# An antibody Fv against DNA polymerase V

The binder covers a surface of DNA polymerase V from Enterobacterales made mostly of loops and strands, where methionines lie among arginines and asparagines. The target sequence may represent a single domain. All structures and binding effects here are computed, not measured.

Target sequence: MPRDYEIKGAFLQAISRDGRGRQVVTTGTFQRNLEAVNHIWTLQQCNQWIRREQNMFRELVTDGGENRTYALMNMGYVR

Starting Fv: VH: QVQLQQSRAELARPGASVKMSCKASGYTFANYEMQWVKQRPGQALEWIGYILPSNSETKNNQKFKDKATLTADKSSSTAYMQLSSLTSDDSAVYYCARSGPYDDYWGQGTTLTVSS VL: DIVLTQSPAILSVTPGDSVSLSCRASQSVGDILHWYQQRSHESPRLLITYASTLQSGIPSRFSGNGSGTDFTLNINSVETEDFGMYFCQQGISDPVTFGGGTKLEIK

The predicted pose of the binder on its target:
Amino acid sequence: MPRDYEIKGAFLQAISRDGRGRQVVTTGTFQRNLEAVNHIWTLQQCNQWIRREQNMFRELVTDGGENRTYALMNMGYVR
Amino acid sequence: QVQLQQSRAELARPGASVKMSCKASGYTFANYEMQWVKQRPGQALEWIGYILPSNSETKNNQKFKDKATLTADKSSSTAYMQLSSLTSDDSAVYYCARSGPYDDYWGQGTTLTVSS
Amino acid sequence: DIVLTQSPAILSVTPGDSVSLSCRASQSVGDILHWYQQRSHESPRLLITYASTLQSGIPSRFSGNGSGTDFTLNINSVETEDFGMYFCQQGISDPVTFGGGTKLEIK
């Protein structure tokens, strides 16, 4: 689907590295990247998409807010 | 300390099914994906898939889609893998593992021997 | 599937030797390449993540380098506990795949 590549692209562009070299995404960065391509989602919608479509990324323990942090499992894949 | 204790070795005939277990301790079982990996003697490790016990969500390597069924029992902190329609190619050591972004923890492996 | 080809299949060395183990990917994996050690009769143990990041508790004689398709695990001054199998694993594409391994054995 044409729109699927924009959403996945926004997620992939949101990947950064932490101090140990891990592949990390925050919900807020994903949301901002989606807005840049005209997808206006809530943080909750972003989190639902990540859990459904990028299930190789594990949510790290945070303060429980909707701007969450995800990191790639070592036995996992990006794409 | 995280520990993964796997069930004993299995001997099975072709066409049968087996169900092996992986009992977790030392962490919140429901919150972490449990991975399963196959290793035939002298061969590469093969990724089978994982289960997230909190919601029973699974992801399987397509190669094992019709071979391996992953389940979990949160009340006993135990993950299960059932292998069906066994053939000699299923003879291997099977590992459970918790593969996080930081650390890996592995069970000791369960050896399956399928012989006619 | 991404194929990881490890060489040599068997590497025979004397304790104190320094060695390099190769892992070559059939297509680029960036730096998302991990190394495992498996001693005889043991489960695998994660050594290195992301080509070069040493895991906690792993001796500094282990190091890794590479990106794209060509990766190397280095062991400086092999010790007796280092003999066993070594596997690489890619984390870029579904499915997760592992290399065939290199057996490090005593000469």

Numbering is sequential along each chain and follows no antibody scheme. Binder residues are labelled heavy or light. Each round changes the reference, meaning the best design so far, and is compared with it.

At the start, target M75 sits among heavy Q35, V37, W47, S99 and W106 and light V96 and F98. Heavy-chain loops meet target N55 and R58, while the light chain reaches target R17, G21 to Q23, and N74 to R79.

## Round 1: heavy E57Y

The binder bearing heavy E57Y is predicted to underperform the reference by a wide margin. The glutamate, in CDR-H2, only grazes target N55, and with tyrosine no reliable bound structure emerges. An aromatic ring may be too bulky here, or the negative charge may matter, but so faint a contact does not explain the loss. The starting design remains the reference.

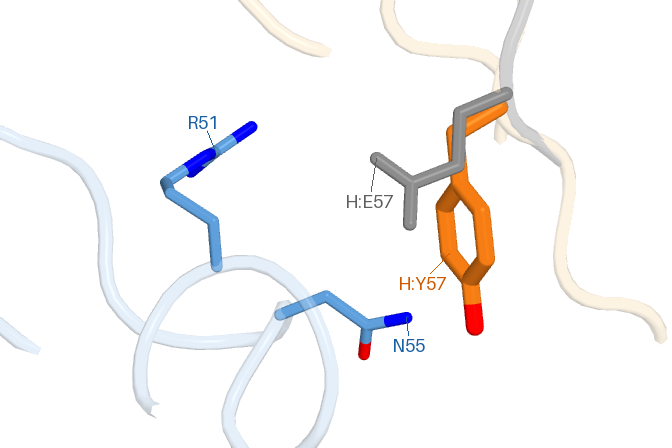
Heavy E57Y, laid onto the reference pose near target R51 and N55, with the old side chain gray, the new one orange and target residues blue. Throughout, dashed lines are the polar contacts of just the one model drawn; the discussion ignores those that don't recur across predictions.

## Round 2: light I92L and D94L

Here light I92L and D94L are examined together, and predicted binding is sharply diminished. Both lie in CDR-L3, where the isoleucine rests on target V78 and forms backbone hydrogen bonds with V78 and R79, and the aspartate lies against target Y77. The variant cannot be placed with confidence. Leucine shifts the branch point at one position and removes a charge at the other, and either could be responsible. Neither is kept.

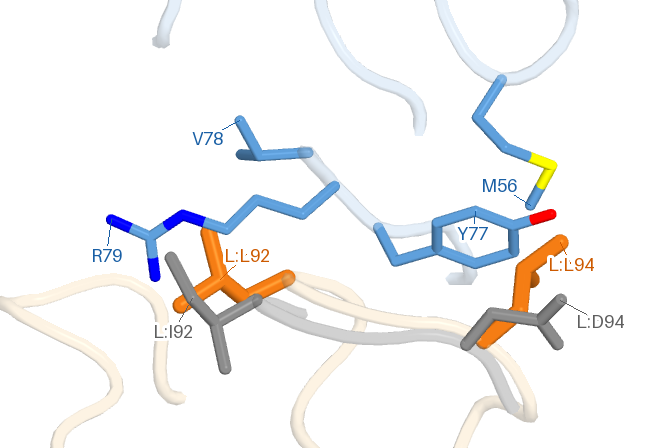
Light I92L and D94L, laid onto the reference pose, with target M56, Y77, V78 and R79.

## Round 3: heavy Y32E and S54Y

The affinity of the heavy Y32E and S54Y variant is estimated to be far lower than that of the reference. The CDR-H1 tyrosine lies against target R58, while the CDR-H2 serine has no consistent partner. Glutamate could in principle pair with the arginine, but it gives up the ring's broad surface, and no dependable pose results. This round cannot separate that trade from the added bulk at heavy 54. Both changes are dropped.

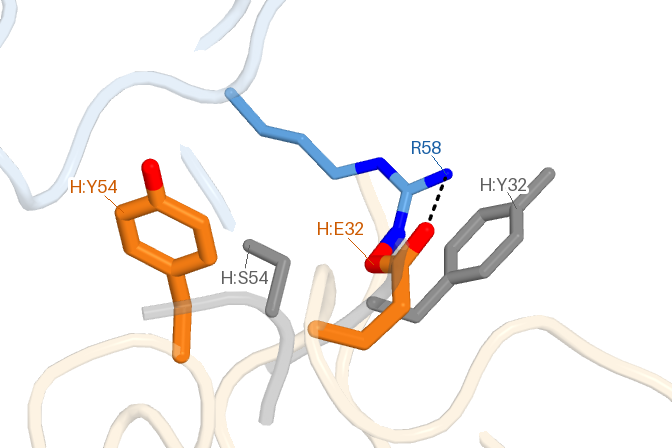
Heavy Y32E and S54Y with target R58.

## Round 4: heavy E57D and light Y50F

The binder bearing heavy E57D and light Y50F is predicted to fall far behind the reference. The first change shortens the acid at the edge of target N55. The second takes the hydroxyl from a CDR-L2 ring that covers target G21, R22 and Q23. Both are conservative, yet the binding mode becomes uncertain. The old contacts do not show which is at fault, and the reference stands.

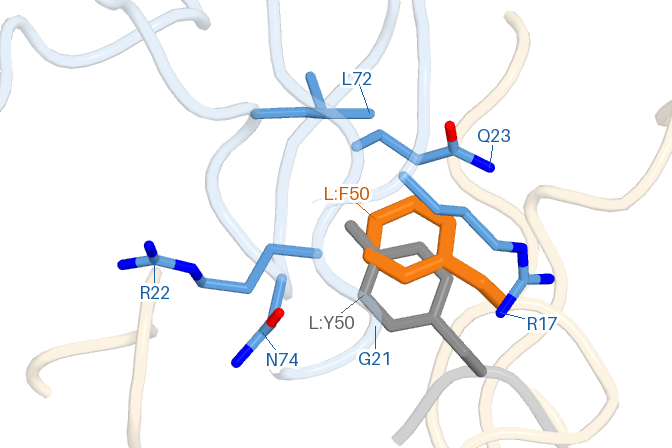
Light Y50F with target R17, G21, R22, Q23, L72 and N74.

## Round 5: heavy Y32E

Heavy Y32E is examined alone, and modelled binding is greatly weakened. The ring against target R58 is gone, and no convincing complex forms. This change is therefore enough to produce a loss like that of round 3, which leaves the effect of heavy S54Y unknown. In this background, a single opposite charge apparently cannot replace the tyrosine. The change is not kept.

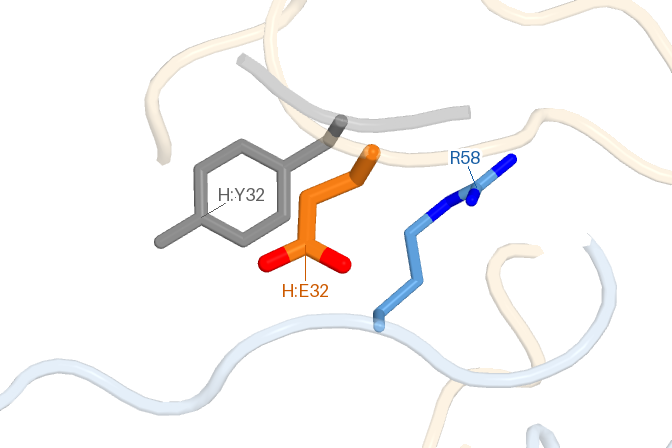
Heavy Y32E with target R58.

## Round 6: heavy Y32E and S99D

The affinity of the heavy Y32E and S99D variant is estimated to be higher than that of the reference. Heavy E32 now both lies against target R58 and forms a salt bridge with it. In CDR-H3, the serine touched target M75 and hydrogen bonded to its backbone. The aspartate preserves these contacts, extends them to target N74, and engages R58 through a salt bridge and a backbone hydrogen bond.

Elsewhere, light Y50 gains contact with target R17 and a hydrogen bond to Q23. On the cost side, heavy N31 loses its hydrogen bond to target R58, heavy G100 loses its bonds to N74, and the positive heavy R98 comes close to R58.

Since heavy Y32E alone does badly, S99D is what turns the result around, plausibly by tying the arginine and the methionine loop to one short acid. Whether S99D would do as well with the tyrosine retained is untested. The pair becomes the reference.

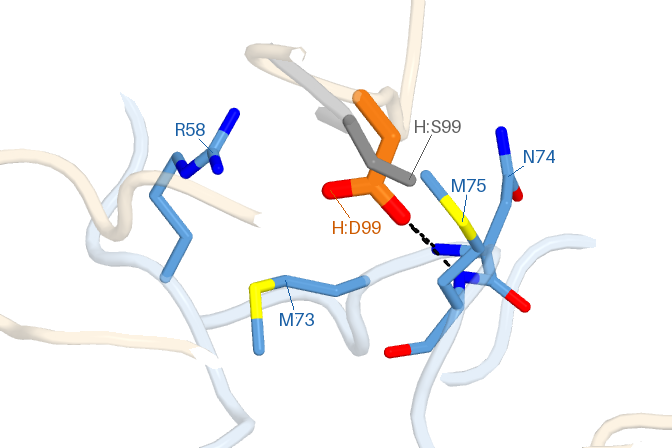
Heavy S99D with target R58, M73, N74 and M75.

## Round 7: heavy D99F

The binder bearing heavy D99F is predicted to do much worse than the reference. Phenylalanine can form neither the aspartate's salt bridge to target R58 nor its side-chain hydrogen bonds to the backbone of N74 and M75. No reliable pose is found. Despite the neighbouring methionine, this site seems to call for a small polar group, and the aspartate stays.

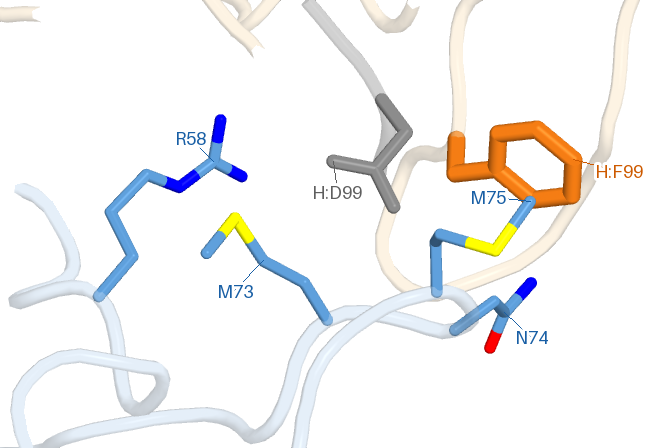
Heavy D99F with target R58, M73, N74 and M75.

## Round 8: heavy E32H and D99E

Here heavy E32H and D99E are combined, and computed binding drops steeply. Both original acids pair with target R58. Histidine removes one charge, and glutamate carries the other a carbon farther out, possibly spoiling the fit to the backbone of target N74 and M75. With no settled complex and no single-change comparison, the blame cannot be divided. The reference is unchanged.

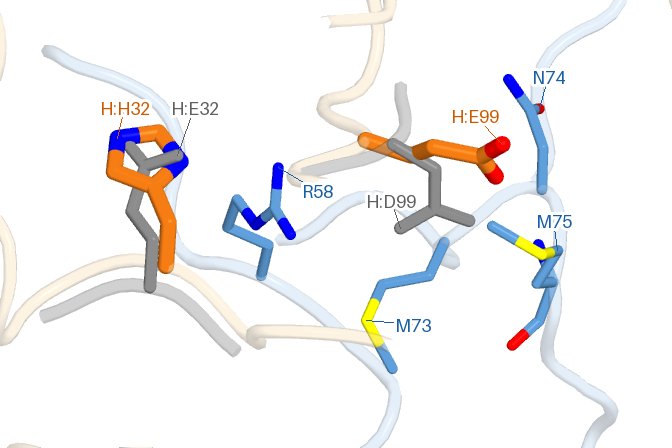
Heavy D99E and E32H, laid onto the reference pose, with target R58, M73, N74 and M75.

## Round 9: light H34T

The light H34T variant's affinity is estimated to be far below that of the reference. The histidine, at the end of CDR-L1, presses against target N74, and the threonine variant has no trustworthy placement. The shorter side chain probably cannot reach as far, leaving that asparagine poorly supported. Histidine is retained.

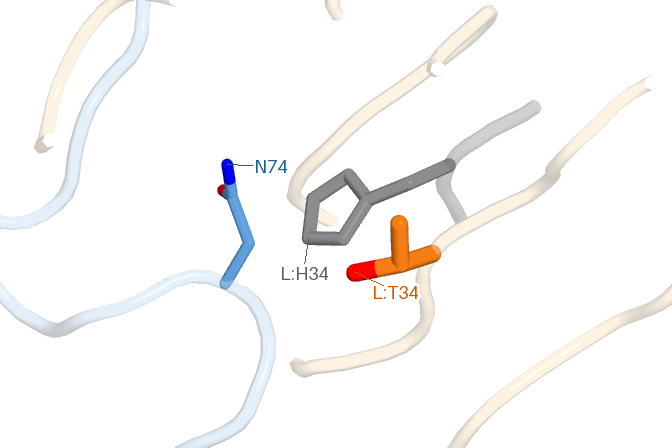
Light H34T with target N74.

## Round 10: heavy Y102F

The binder bearing heavy Y102F is predicted to perform about like the reference. This CDR-H3 tyrosine hydrogen bonded to target R22 in the starting design, but in the current reference it merely brushes that residue. Phenylalanine does the same, suggesting that the hydroxyl now adds little. The reference keeps its tyrosine.

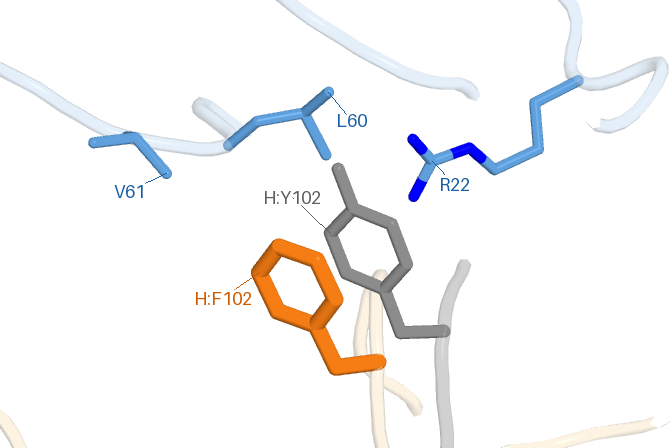
Heavy Y102F with target R22, L60 and V61.

## Round 11: light G91H and D94L

With light G91H and D94L, predicted binding is severely diminished. The CDR-L3 glycine skims target N74, G76 and Y77, while the aspartate now hydrogen bonds to Y77 as well as lying against it. The variant yields no credible pose. Histidine may crowd the target loop, and leucine cannot make the side-chain hydrogen bond. Light D94L has now appeared in two losing pairs, which is suggestive but does not isolate it. Neither change carries forward.

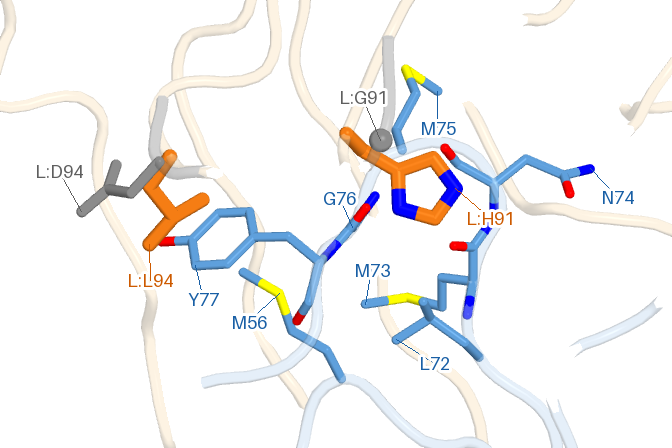
Light G91H and D94L, laid onto the reference pose, with target M56 and L72 through Y77.

## Round 12: heavy Y102G

The heavy Y102G variant's affinity is estimated to exceed that of the reference. The tyrosine makes only glancing contact with target R22, and glycine makes similarly faint contact with R22 and N74. The gains appear next door: heavy G100 recovers a backbone-to-backbone hydrogen bond with target N74, and heavy P101 settles against target R58.

Since phenylalanine made no real difference, the likely benefit is losing the ring or gaining backbone freedom, which may let CDR-H3 seat more closely. Heavy Y102G joins Y32E and S99D in the reference.

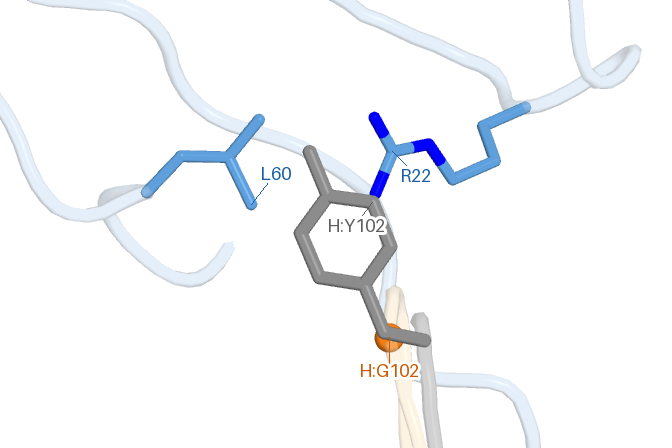
Heavy Y102G with target R22 and L60.

## Round 13: light G91R

The binder bearing light G91R is predicted to trail the reference badly. The glycine lies just within reach of target L72, N74, G76 and Y77. With arginine, the complex is no longer well defined. A long, charged side chain probably finds no room so near the target loop, and it adds positive charge facing an arginine-rich surface. Glycine stays.

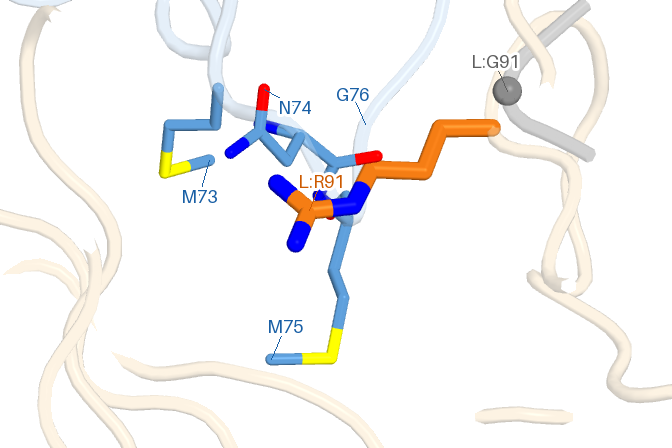
Light G91R, laid onto the reference pose, with target M73, N74, M75 and G76.

## Round 14: light G91S and I92F

Here light G91S and I92F are examined, and modelled binding is essentially unaffected. Serine turns the glycine's faint contacts into hydrogen bonds to the backbone of target N74 and G76. Phenylalanine, like the isoleucine in this reference, only skirts target Y77.

Meanwhile, light Y50 loses its hydrogen bond to target Q23, light Q89 its packing against M75, and light V96 its packing against G76. These losses may cancel the new bonds. A small side chain evidently can fit at light 91, but the pair is not adopted.

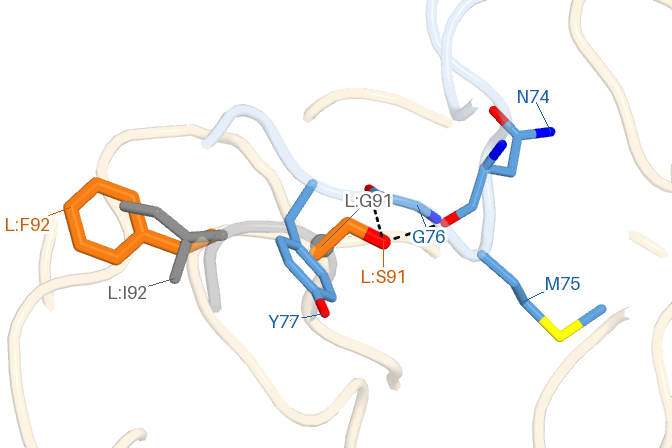
Light G91S and I92F with target N74, M75, G76 and Y77.

## Round 15: heavy A97R

The heavy A97R variant's affinity is estimated to be much lower than that of the reference. The alanine, at the base of CDR-H3, makes marginal contact with target M75, and the arginine variant has no dependable pose. A large cation here would probably intrude on the mostly nonpolar pocket around the methionine. Alanine is kept.

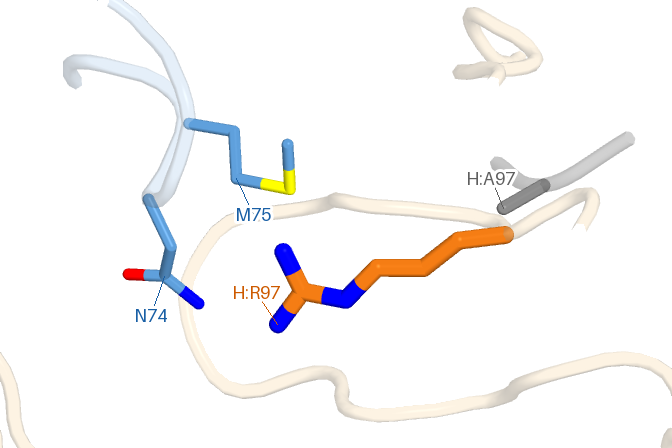
Heavy A97R with target N74 and M75.

## Round 16: heavy R98Y and D99Y

The binder bearing heavy R98Y and D99Y is predicted to underperform the reference severely. Replacing the arginine removes a like charge near target R58, but replacing the aspartate sacrifices the salt bridge to R58 and the hydrogen bonds to the backbone of N74 and M75. No stable placement emerges. Round 7 suggests that a ring at heavy 99 could account for this, so the effect of R98Y remains open. Both are discarded.

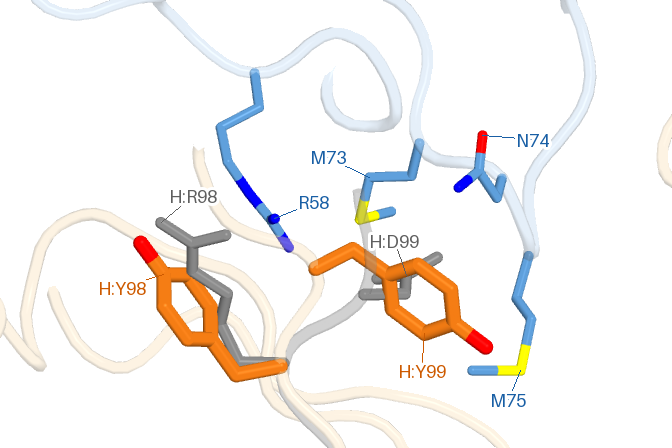
Heavy D99Y and R98Y, laid onto the reference pose, with target R58, M73, N74 and M75.

## Round 17: heavy P101R

Heavy P101R is examined, and predicted binding is strongly diminished. The CDR-H3 proline nestles against target R58, L60 and A71, whereas arginine retains only L60. Heavy D99 gains contact with target M73 and N74 but loses its salt bridge to R58. Heavy E32 also loses its packing against R58, and heavy E33 its backbone hydrogen bond to it. Added positive charge and the loss of proline's rigid shape plausibly unsettle the whole arginine site. Proline stays.

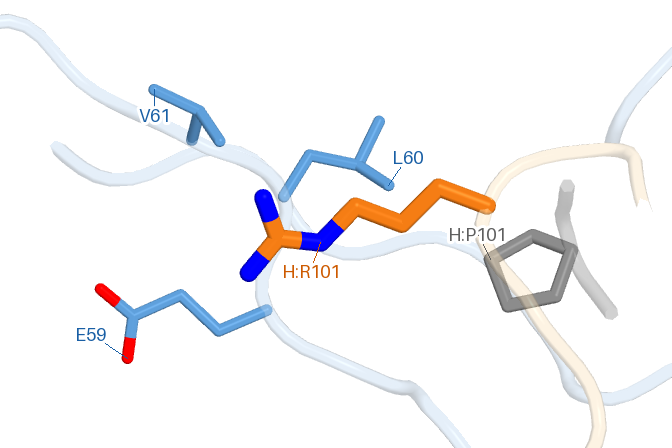
Heavy P101R, with the reference binder laid onto the new pose, beside target E59, L60 and V61.

## The overall best design

The best design comes from round 12 and carries heavy Y32E, S99D and Y102G, with the light chain unchanged. It is predicted to bind far better than the start, and its modelled interface is moderately confident.

Final Fv: VH: QVQLQQSRAELARPGASVKMSCKASGYTFANEEMQWVKQRPGQALEWIGYILPSNSETKNNQKFKDKATLTADKSSSTAYMQLSSLTSDDSAVYYCARDGPGDDYWGQGTTLTVSS VL: DIVLTQSPAILSVTPGDSVSLSCRASQSVGDILHWYQQRSHESPRLLITYASTLQSGIPSRFSGNGSGTDFTLNINSVETEDFGMYFCQQGISDPVTFGGGTKLEIK

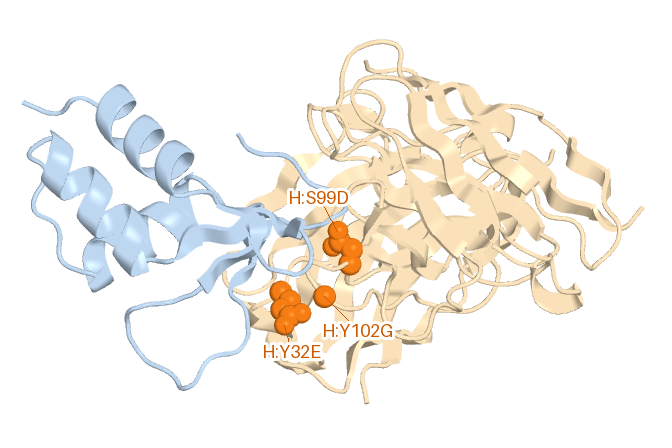
The whole final complex, with the target pale blue, the binder pale orange and side chains that differ from the start as orange spheres.

## What this target wants from a binder

The predictions favor a snug, mostly nonpolar pocket for target M75, lined by heavy V37, W47 and W106 and light V96 and F98. Polar groups secure the surrounding loop: heavy Q35, D99 and G100 and light Q89 hydrogen bond to the backbone of target N74 or M75, and light H34 supports N74.

At target R58, they favor acids and a compact packing partner. Heavy D99 and E33 supply the salt bridges in the final model, while heavy E32 and P101 lie against the arginine. Heavy E32 is favored only in the company of D99. At heavy 102, glycine is preferred to an aromatic ring.

Around the edge, the best model retains heavy Y50 and E57 at target N55, light Y50 across G21 to Q23, light D31 at R17 and light D94 at Y77, though these positions are less cleanly tested.

The predictions disfavor aromatic rings at heavy 57 and 99, arginine at heavy 97, heavy 101 or light 91, and shortening light H34 to threonine. A faint contact is a poor guide to spare room: small residues beside the target's methionine loop appear best kept small.